Q: The target is a DUF3223 domain-containing protein from Roseobacter sp.: MARKIPVTVGGIEYESKKDAIEHFKKMLNRYDIGDRVSAGDQAELHELVKRHPEAEARIGTGVESFSVRDGDFGTQCFSITRLDGTTQNFSFRACI

The starting nanobody, numbered sequentially, is: EVQLVESGGGLVQPGGSLRLSCAASGFTISDYFMAWFRQAPGKEREGVSGILIAVGSTYYADSVKGRFTISSDNAKNTVYLQMNSLRPEDTAVYYCARLSDDGLDSLTAEDFAYWGKGTLVTVSS

The predicted pose of the binder on its target:
């Protein structure tokens, strides 16, 4: 029997890793490649990316915005636009 | 123990062909999404091609569509990448990788837990 381990992102608790994954998967699927993420979703993504094992490197010069860009193999992926204009894709699963 | 061993890299002229092999052990390739990534000097690893063997689905980066073909030989537990019409910009170390878990909705290199050591492909006159 698999034990559920709660996950907390920005003060929001998910009962399991699977629940958190489903939440951000649904968020991603509301967008198309090239879309800028809404203000409300950006706040959640900012808290999420802080959990990334290499958060400092992903954030770099600082977060200007979040968008959806091409992932690998025909998928789409959340992306940071940094203050210096560079961009950085990140795995939402890696943050959970 | 999961292991992935790539082979088949080398020096080739533009327009040439190479076939890469990824011999897997410690698991059955038909149960997983298997992929090739590449990394050129100074660049991030990028997905090149992937295969979900159980259903026969294949995926290709736009830059390689029509030139590269991914395939498998389940009896040998081996994945292949046939690379035709090679260009200088295909020069990179090519890595075989296995997806960590299910979930094909959003994929980057970070979603793959098992990697080979890589095989170098150099496309140069």
């Amino acid at each position: 029997m698999a034990r559920k381990i709660p996950v907390t992102v920005g003060g929001i608790e998910y009962e399991s890793k699977k629940d958190a994954i489903e939440h951000f998967k649904k968020m991603l699927n509301r967008y198309d490649i090239g879309d800028r993420v809404s203000a409300g979703d950006q706040a959640e993504l900012h808290e999420l990316v802080k959990r990334h094992p290499e958060a400092e490197a992903r954030i770099g010069t600082g977060v200007e915005s979040f968008s959806v860009r091409d992932g690998d193999f025909g998928t789409q992926c959340f992306s940071i636009t940094r203050l210096d204009g560079t961009t950085q894709n990140f795995s939402f699963r890696a943050c959970i | 123990e999961v292991q992935l061993v790539e082979s088949g890299g080398g020096l080739v002229q533009p327009g040439g062909s190479l076939r890469l092999s990824c011999a897997a052990s410690g698991f059955t390739i038909s149960d997983y999404f298997m992929a090739w990534f590449r990394q050129a000097p100074g660049k991030e690893r990028e997905g090149v091609s992937g295969i979900l063997i159980a259903v026969g689905s294949t995926y290709y980066a736009d830059s390689v569509k029509g030139r590269f073909t991914i395939s498998s030989d389940n009896a040998k537990n081996t994945v292949y990448l046939q690379m035709n019409s090679l260009r200088p910009e295909d020069t990179a170390v090519y890595y075989c990788a296995r997806l960590s878990d299910d979930g094909l909705d959003s994929l980057t290199a970070e979603d793959f837990a098992y990697w080979g050591k890589g095989t170098l492909v150099t496309v140069s006159s």

Every structure and binding verdict here comes from prediction rather than measurement.

In the binder's CDR3, Gly103 grazes target Arg93. Does glycine 103 to glutamate give better affinity?

A: No, predicted affinity is about equal, so the starting design remains the incumbent. Glu103 and binder Asp105 gain salt bridges to target Lys25, but binder Glu110 sits near the like-charged target Glu54, perhaps offsetting them.

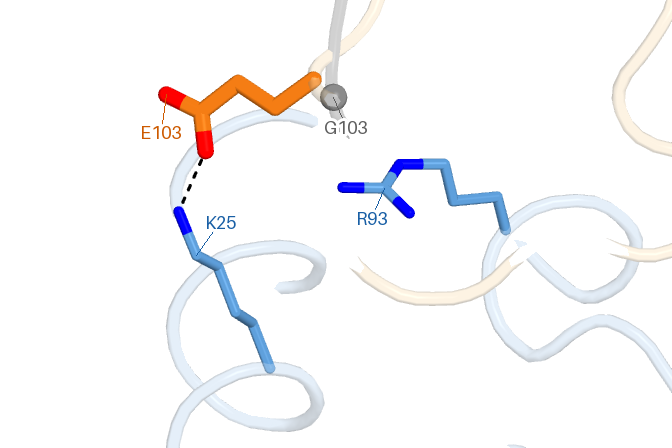
Glycine 103 to glutamate near Lys25 and Arg93, with the old side chain gray, the new orange and target residues blue. Here and below, any dashes link polar atoms that lie close in one sampled model; the text counts only contacts that most of the models share.

Q: CDR3's Asp105 rests against target Lys25 and salt-bridges Arg93. Is aspartate 105 to asparagine an upgrade?

A: No, a large predicted downgrade. No reliable binding pose emerges, suggesting that this version of the binder depends on the charge.

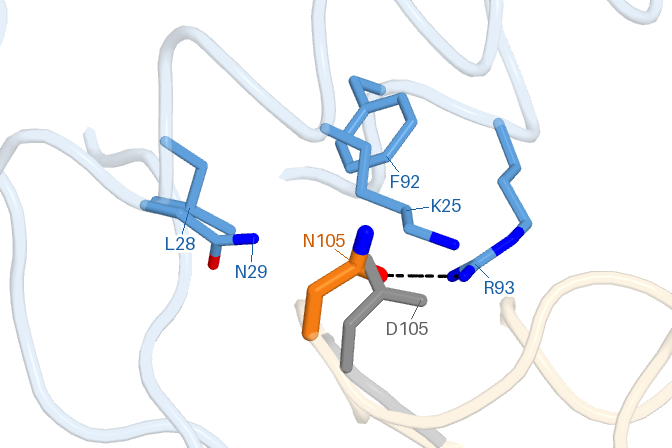
Aspartate 105 to asparagine near target Lys25, Asn29 and Arg93.

Q: CDR2's Gly50 skims target Phe73, as Gly103 does Arg93. Tell me whether glycine 50 to serine with glycine 103 to glutamate affects binding.

A: It seems to: predicted binding improves, and this variant becomes the incumbent. Ser50 packs against Phe73, while Glu103 salt-bridges Lys25 and Arg93. Binder Glu44 and Tyr59 add hydrogen bonds to target Gln88 and the Gly74 backbone, respectively. Since glutamate alone changed little, the gain probably needs serine filling space beside Phe73, alone or in combination.

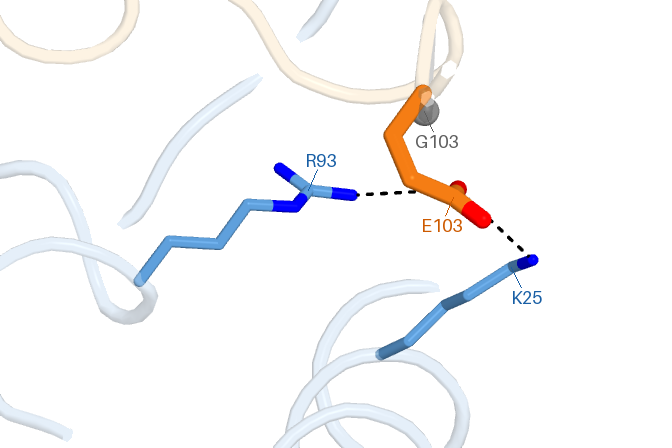
Glycine 103 to glutamate near target Lys25 and Arg93.

Q: Glu103 holds those salt bridges, and CDR3's Glu110 engages target His52, Arg58 and Ser91. Give me a call on glutamate 103 to glycine with glutamate 110 to aspartate: keep, cut, or indifferent?

A: Indifferent; predicted binding is flat, and the incumbent stays. Position 103 loses its bridges, which appear dispensable. The shorter Asp110 still reaches all three partners, though it drops the hydrogen bond to Ser91's backbone.

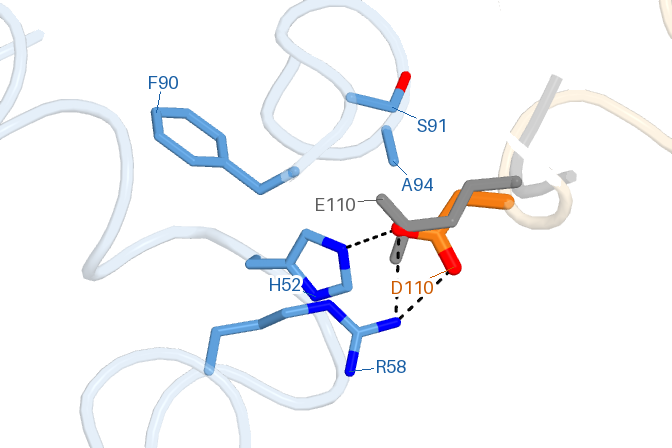
Glutamate 110 to aspartate near target His52, Arg58 and Ser91.

Q: CDR3's Thr108 lies against target Cys77. Is threonine 108 to asparagine likely to harm binding?

A: Yes, the predicted harm is large. Asn108 only brushes target Asp72, Cys77, Phe90 and Ser91, and binder Asp105 loses its Lys25 bridge. An amide may suit this partly nonpolar patch poorly.

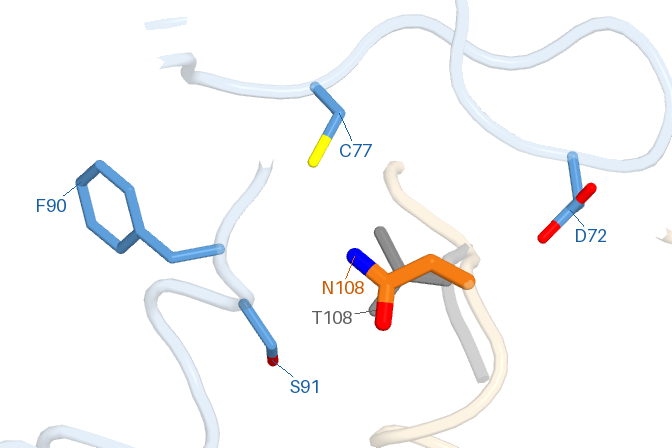
Threonine 108 to asparagine near target Cys77, Phe90 and Ser91.

Q: Ser50 contacts target Phe73, while CDR3's Ser106 hydrogen-bonds to the target's Gln76 backbone and, through its own backbone, to Arg93. Does serine 50 to glycine with serine 106 to threonine beat the incumbent's affinity?

A: No, predicted affinity is far poorer, with no dependable pose. Lost Phe73 packing or crowding from threonine's extra methyl could be responsible.

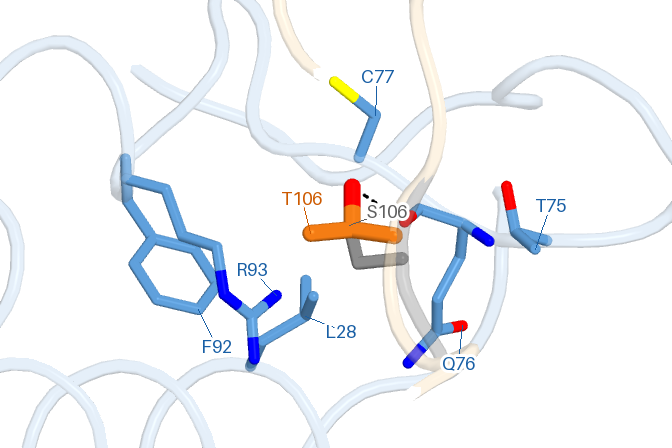
Serine 106 to threonine near target Gln76, Phe92 and Arg93.

Q: CDR1's Phe33 packs against target Phe73, and Ser106 bonds to Gln76 and Arg93. Is phenylalanine 33 to aspartate with serine 106 to glutamate an upgrade?

A: No, a steep predicted downgrade, without a convincing pose. Both put charges where they may be costly to bury, and their effects cannot be separated.

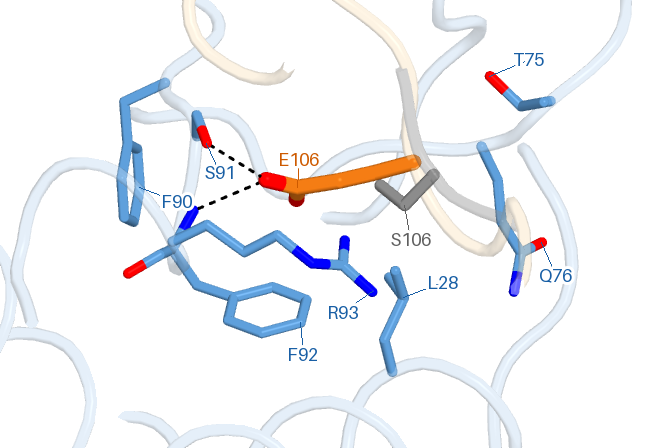
Serine 106 to glutamate near target Leu28, Gln76 and Arg93.

Q: Tell me whether serine 106 to tryptophan alone, at that same contact with target Gln76 and Arg93, affects binding.

A: It seems to: predicted binding weakens sharply, and the placement becomes uncertain. The site probably needs serine's small hydroxyl and lacks room for an indole ring.

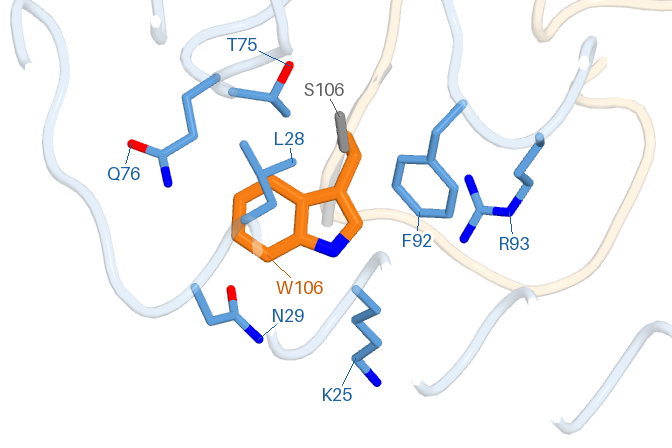
Serine 106 to tryptophan near target Leu28, Gln76 and Phe92.

Q: Back to Thr108, against target Cys77. What is the call on threonine 108 to isoleucine?

A: Keep; predicted binding improves, giving a new incumbent. Ile108 packs against target Cys77, Asn89, Phe90 and Ser91, and binder Glu110 also reaches Phe90. Isoleucine retains threonine's branching but adds nonpolar surface, which plausibly fills the patch where asparagine sat loosely.

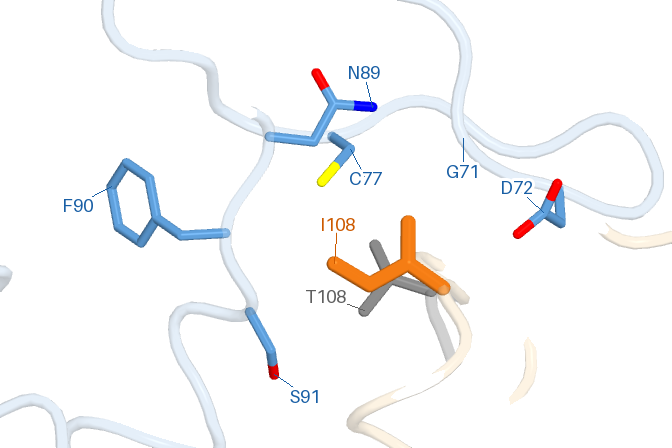
Threonine 108 to isoleucine near target Cys77, Asn89, Phe90 and Ser91.

Q: CDR3's Leu104 grazes target Thr75, and Ser106 bonds to Gln76 and Arg93. Is leucine 104 to glycine with serine 106 to aspartate likely to be harmful?

A: Yes, it is predicted to be very harmful. Gly104 only skims Arg93. Asp106 salt-bridges Arg93 but loses the Gln76 bond and presses against target Leu28 and Phe92. A charge among those nonpolar groups may be costly, or glycine may loosen the loop.

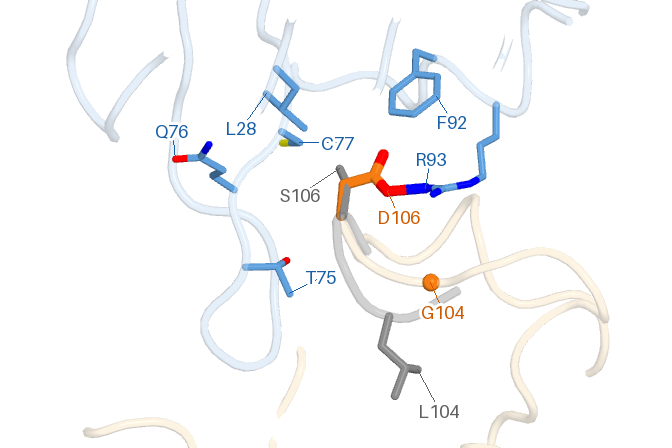
Leucine 104 to glycine and serine 106 to aspartate near target Leu28, Phe92 and Arg93.

Q: CDR2's Tyr59 lies against target Phe73 and Gly74, hydrogen-bonding to the latter's backbone. Asp105 salt-bridges target Lys25 and Arg93. Does tyrosine 59 to histidine with aspartate 105 to asparagine give better affinity?

A: Yes, predicted affinity is better, and both enter the incumbent. His59 preserves tyrosine's contacts. Asn105 hydrogen-bonds to target Asn29 and the Lys25 backbone, while binder Leu104 and Ser106 settle against target Phe92. Asparagine fared badly in the starting design, so its effect apparently depends on context; Glu103 may now supply the nearby negative charge. Neither substitution can be credited alone.

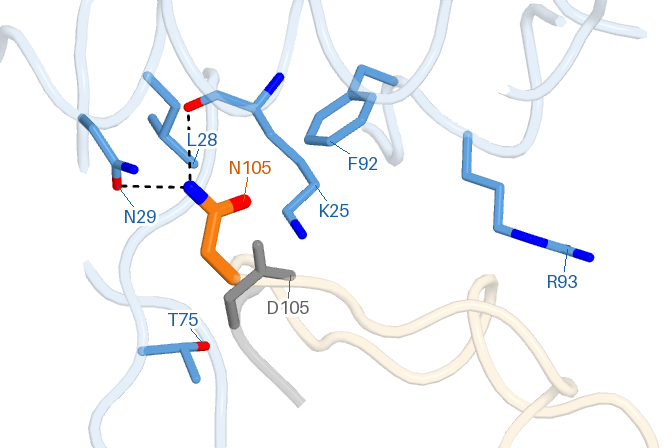
Aspartate 105 to asparagine near target Lys25, Asn29 and Phe92.

Q: CDR1's Phe33 and Ala35 both contact target Phe73. Is phenylalanine 33 to tyrosine with alanine 35 to serine an upgrade?

A: No, a major predicted downgrade, leaving no trustworthy pose. Each adds a hydroxyl, and either might disturb the nonpolar lining around Phe73.

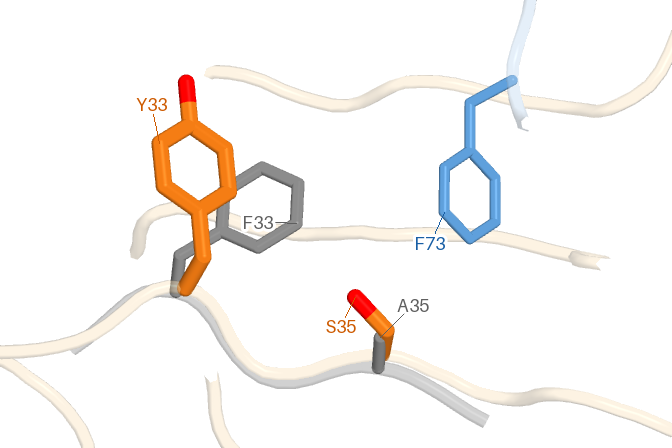
Phenylalanine 33 to tyrosine and alanine 35 to serine near target Phe73.

Q: CDR3's Phe112 also meets target Phe73. Tell me whether phenylalanine 112 to isoleucine affects binding.

A: It seems to: predicted binding falls greatly. Ile112 makes no lasting target contact, and binder Phe33 loses Phe73 too. Being hydrophobic is apparently insufficient; the ring's reach and shape probably hold this pocket together.

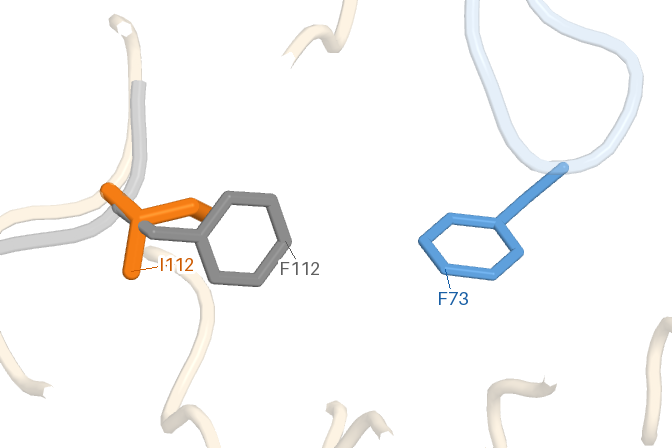
Phenylalanine 112 to isoleucine near target Phe73.

Q: In CDR3, Ser100 hydrogen-bonds to target Arg93. Leu107 packs against target Phe73 and Thr75, with its backbone bonded to Asp72 and Thr75. Keep or cut serine 100 to tryptophan with leucine 107 to asparagine?

A: Cut; predicted binding worsens greatly. Trp100 lies against Arg93. Asn107 keeps the backbone bonds but loses Phe73, and binder Ile108 leaves target Cys77. Lost nonpolar packing is a plausible cause, though tryptophan's bulk may also displace the loop.

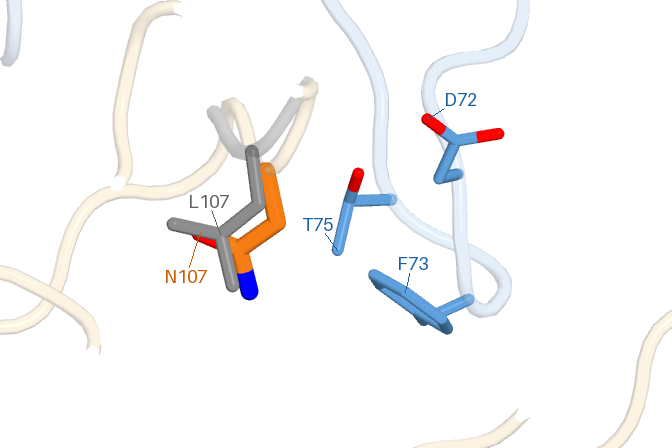
Leucine 107 to asparagine near target Asp72, Phe73 and Thr75.

Q: Ser100 bonds to target Arg93, and Glu103 now bonds to target Lys25 through its own backbone. Is serine 100 to asparagine with glutamate 103 to leucine likely to be harmful?

A: No, the prediction is neutral, so the incumbent stands. Neither new residue keeps a stable contact, while binder Asn105 gains a backbone bond with target Gln76. The lost contacts seem peripheral, and Glu103's charge looks unnecessary even beside Asn105, which leaves that asparagine's context dependence unexplained.

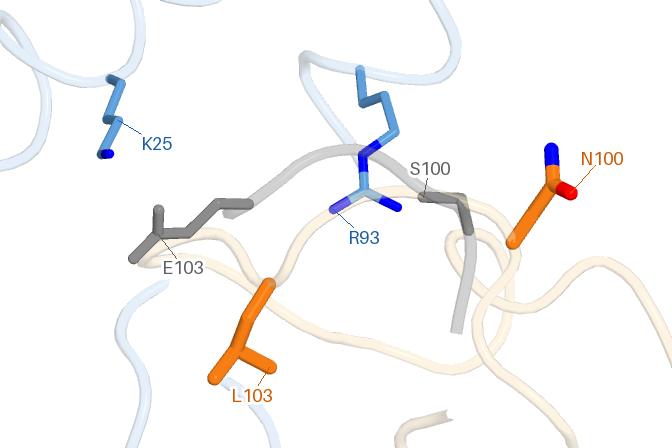
Serine 100 to asparagine and glutamate 103 to leucine near target Lys25 and Arg93.

Q: Asn105 bonds to target Lys25 and Asn29, and CDR3's Asp111 to target Ser91. Does asparagine 105 to lysine with aspartate 111 to glutamate improve affinity?

A: No, predicted affinity is much poorer. Glu111 keeps Ser91 and adds an Arg93 salt bridge, but Lys105 loses its hydrogen bonds, and binder Ser106 leaves target Phe92. A long, positive side chain may fit badly near Lys25 and Arg93, although its effect is not isolated.

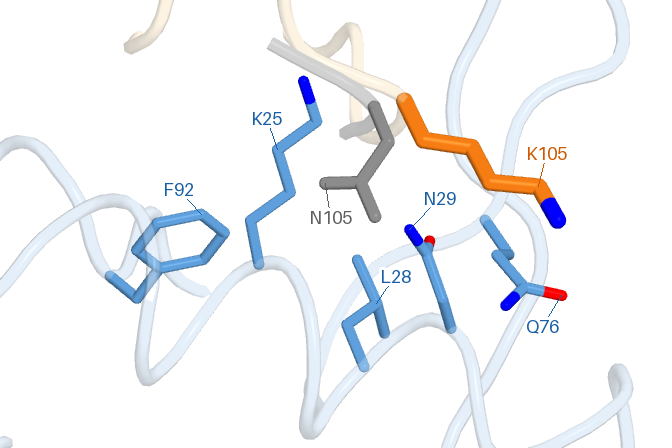
Asparagine 105 to lysine near target Lys25, Asn29 and Gln76.

Q: Phe33 packs against target Phe73, and CDR3's Ala109 brushes target Asp72. Is phenylalanine 33 to histidine with alanine 109 to asparagine an upgrade?

A: No, a large predicted downgrade, with no settled pose. Histidine may be too polar for the pocket, or asparagine may crowd Asp72.

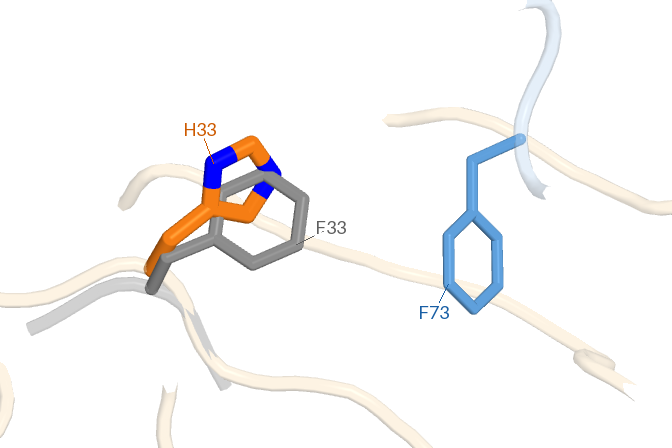
Phenylalanine 33 to histidine near target Phe73.

Q: Which design comes out best?

A: The incumbent carrying Ser50, His59, Glu103, Asn105 and Ile108. It has a confidently modelled interface and is predicted to bind far better than the start: EVQLVESGGGLVQPGGSLRLSCAASGFTISDYFMAWFRQAPGKEREGVSSILIAVGSTHYADSVKGRFTISSDNAKNTVYLQMNSLRPEDTAVYYCARLSDDELNSLIAEDFAYWGKGTLVTVSS

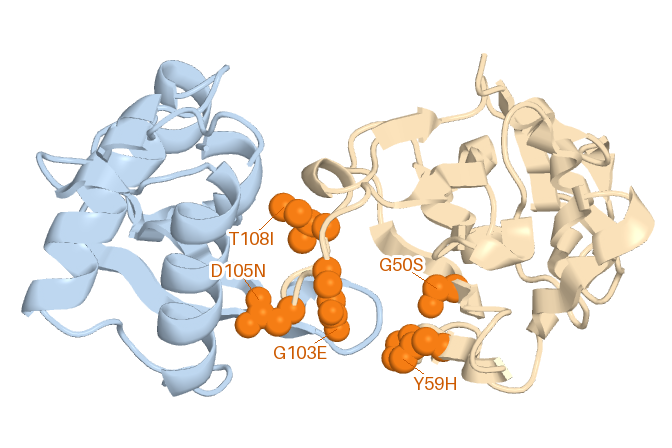
The final complex, with the target pale blue, the binder pale orange and side chains differing from the start as orange spheres.

Q: What does this target want from a binder?

A: The predictions favor a snug, largely nonpolar pocket around target Phe73, built from binder Phe33, Ala35, Phe37, Leu107 and Phe112 and edged by Ser50 and His59. They also favor a branched hydrophobe at binder 108 against target Cys77 and Phe90, and a small serine at 106 bonding to the target's Gln76 backbone.

An acid at binder 110 stays paired with target His52 and Arg58. Position 105 suits aspartate or, in the right context, asparagine, while 103 is tolerant.

The predictions argue against enlarging Ser106, removing the ring at 112 or putting an amide at 108. On evidence from paired substitutions, they also discourage added polarity at 33, 35 and 107, and lysine at 105. Extra salt bridges alone do not reliably improve predicted binding.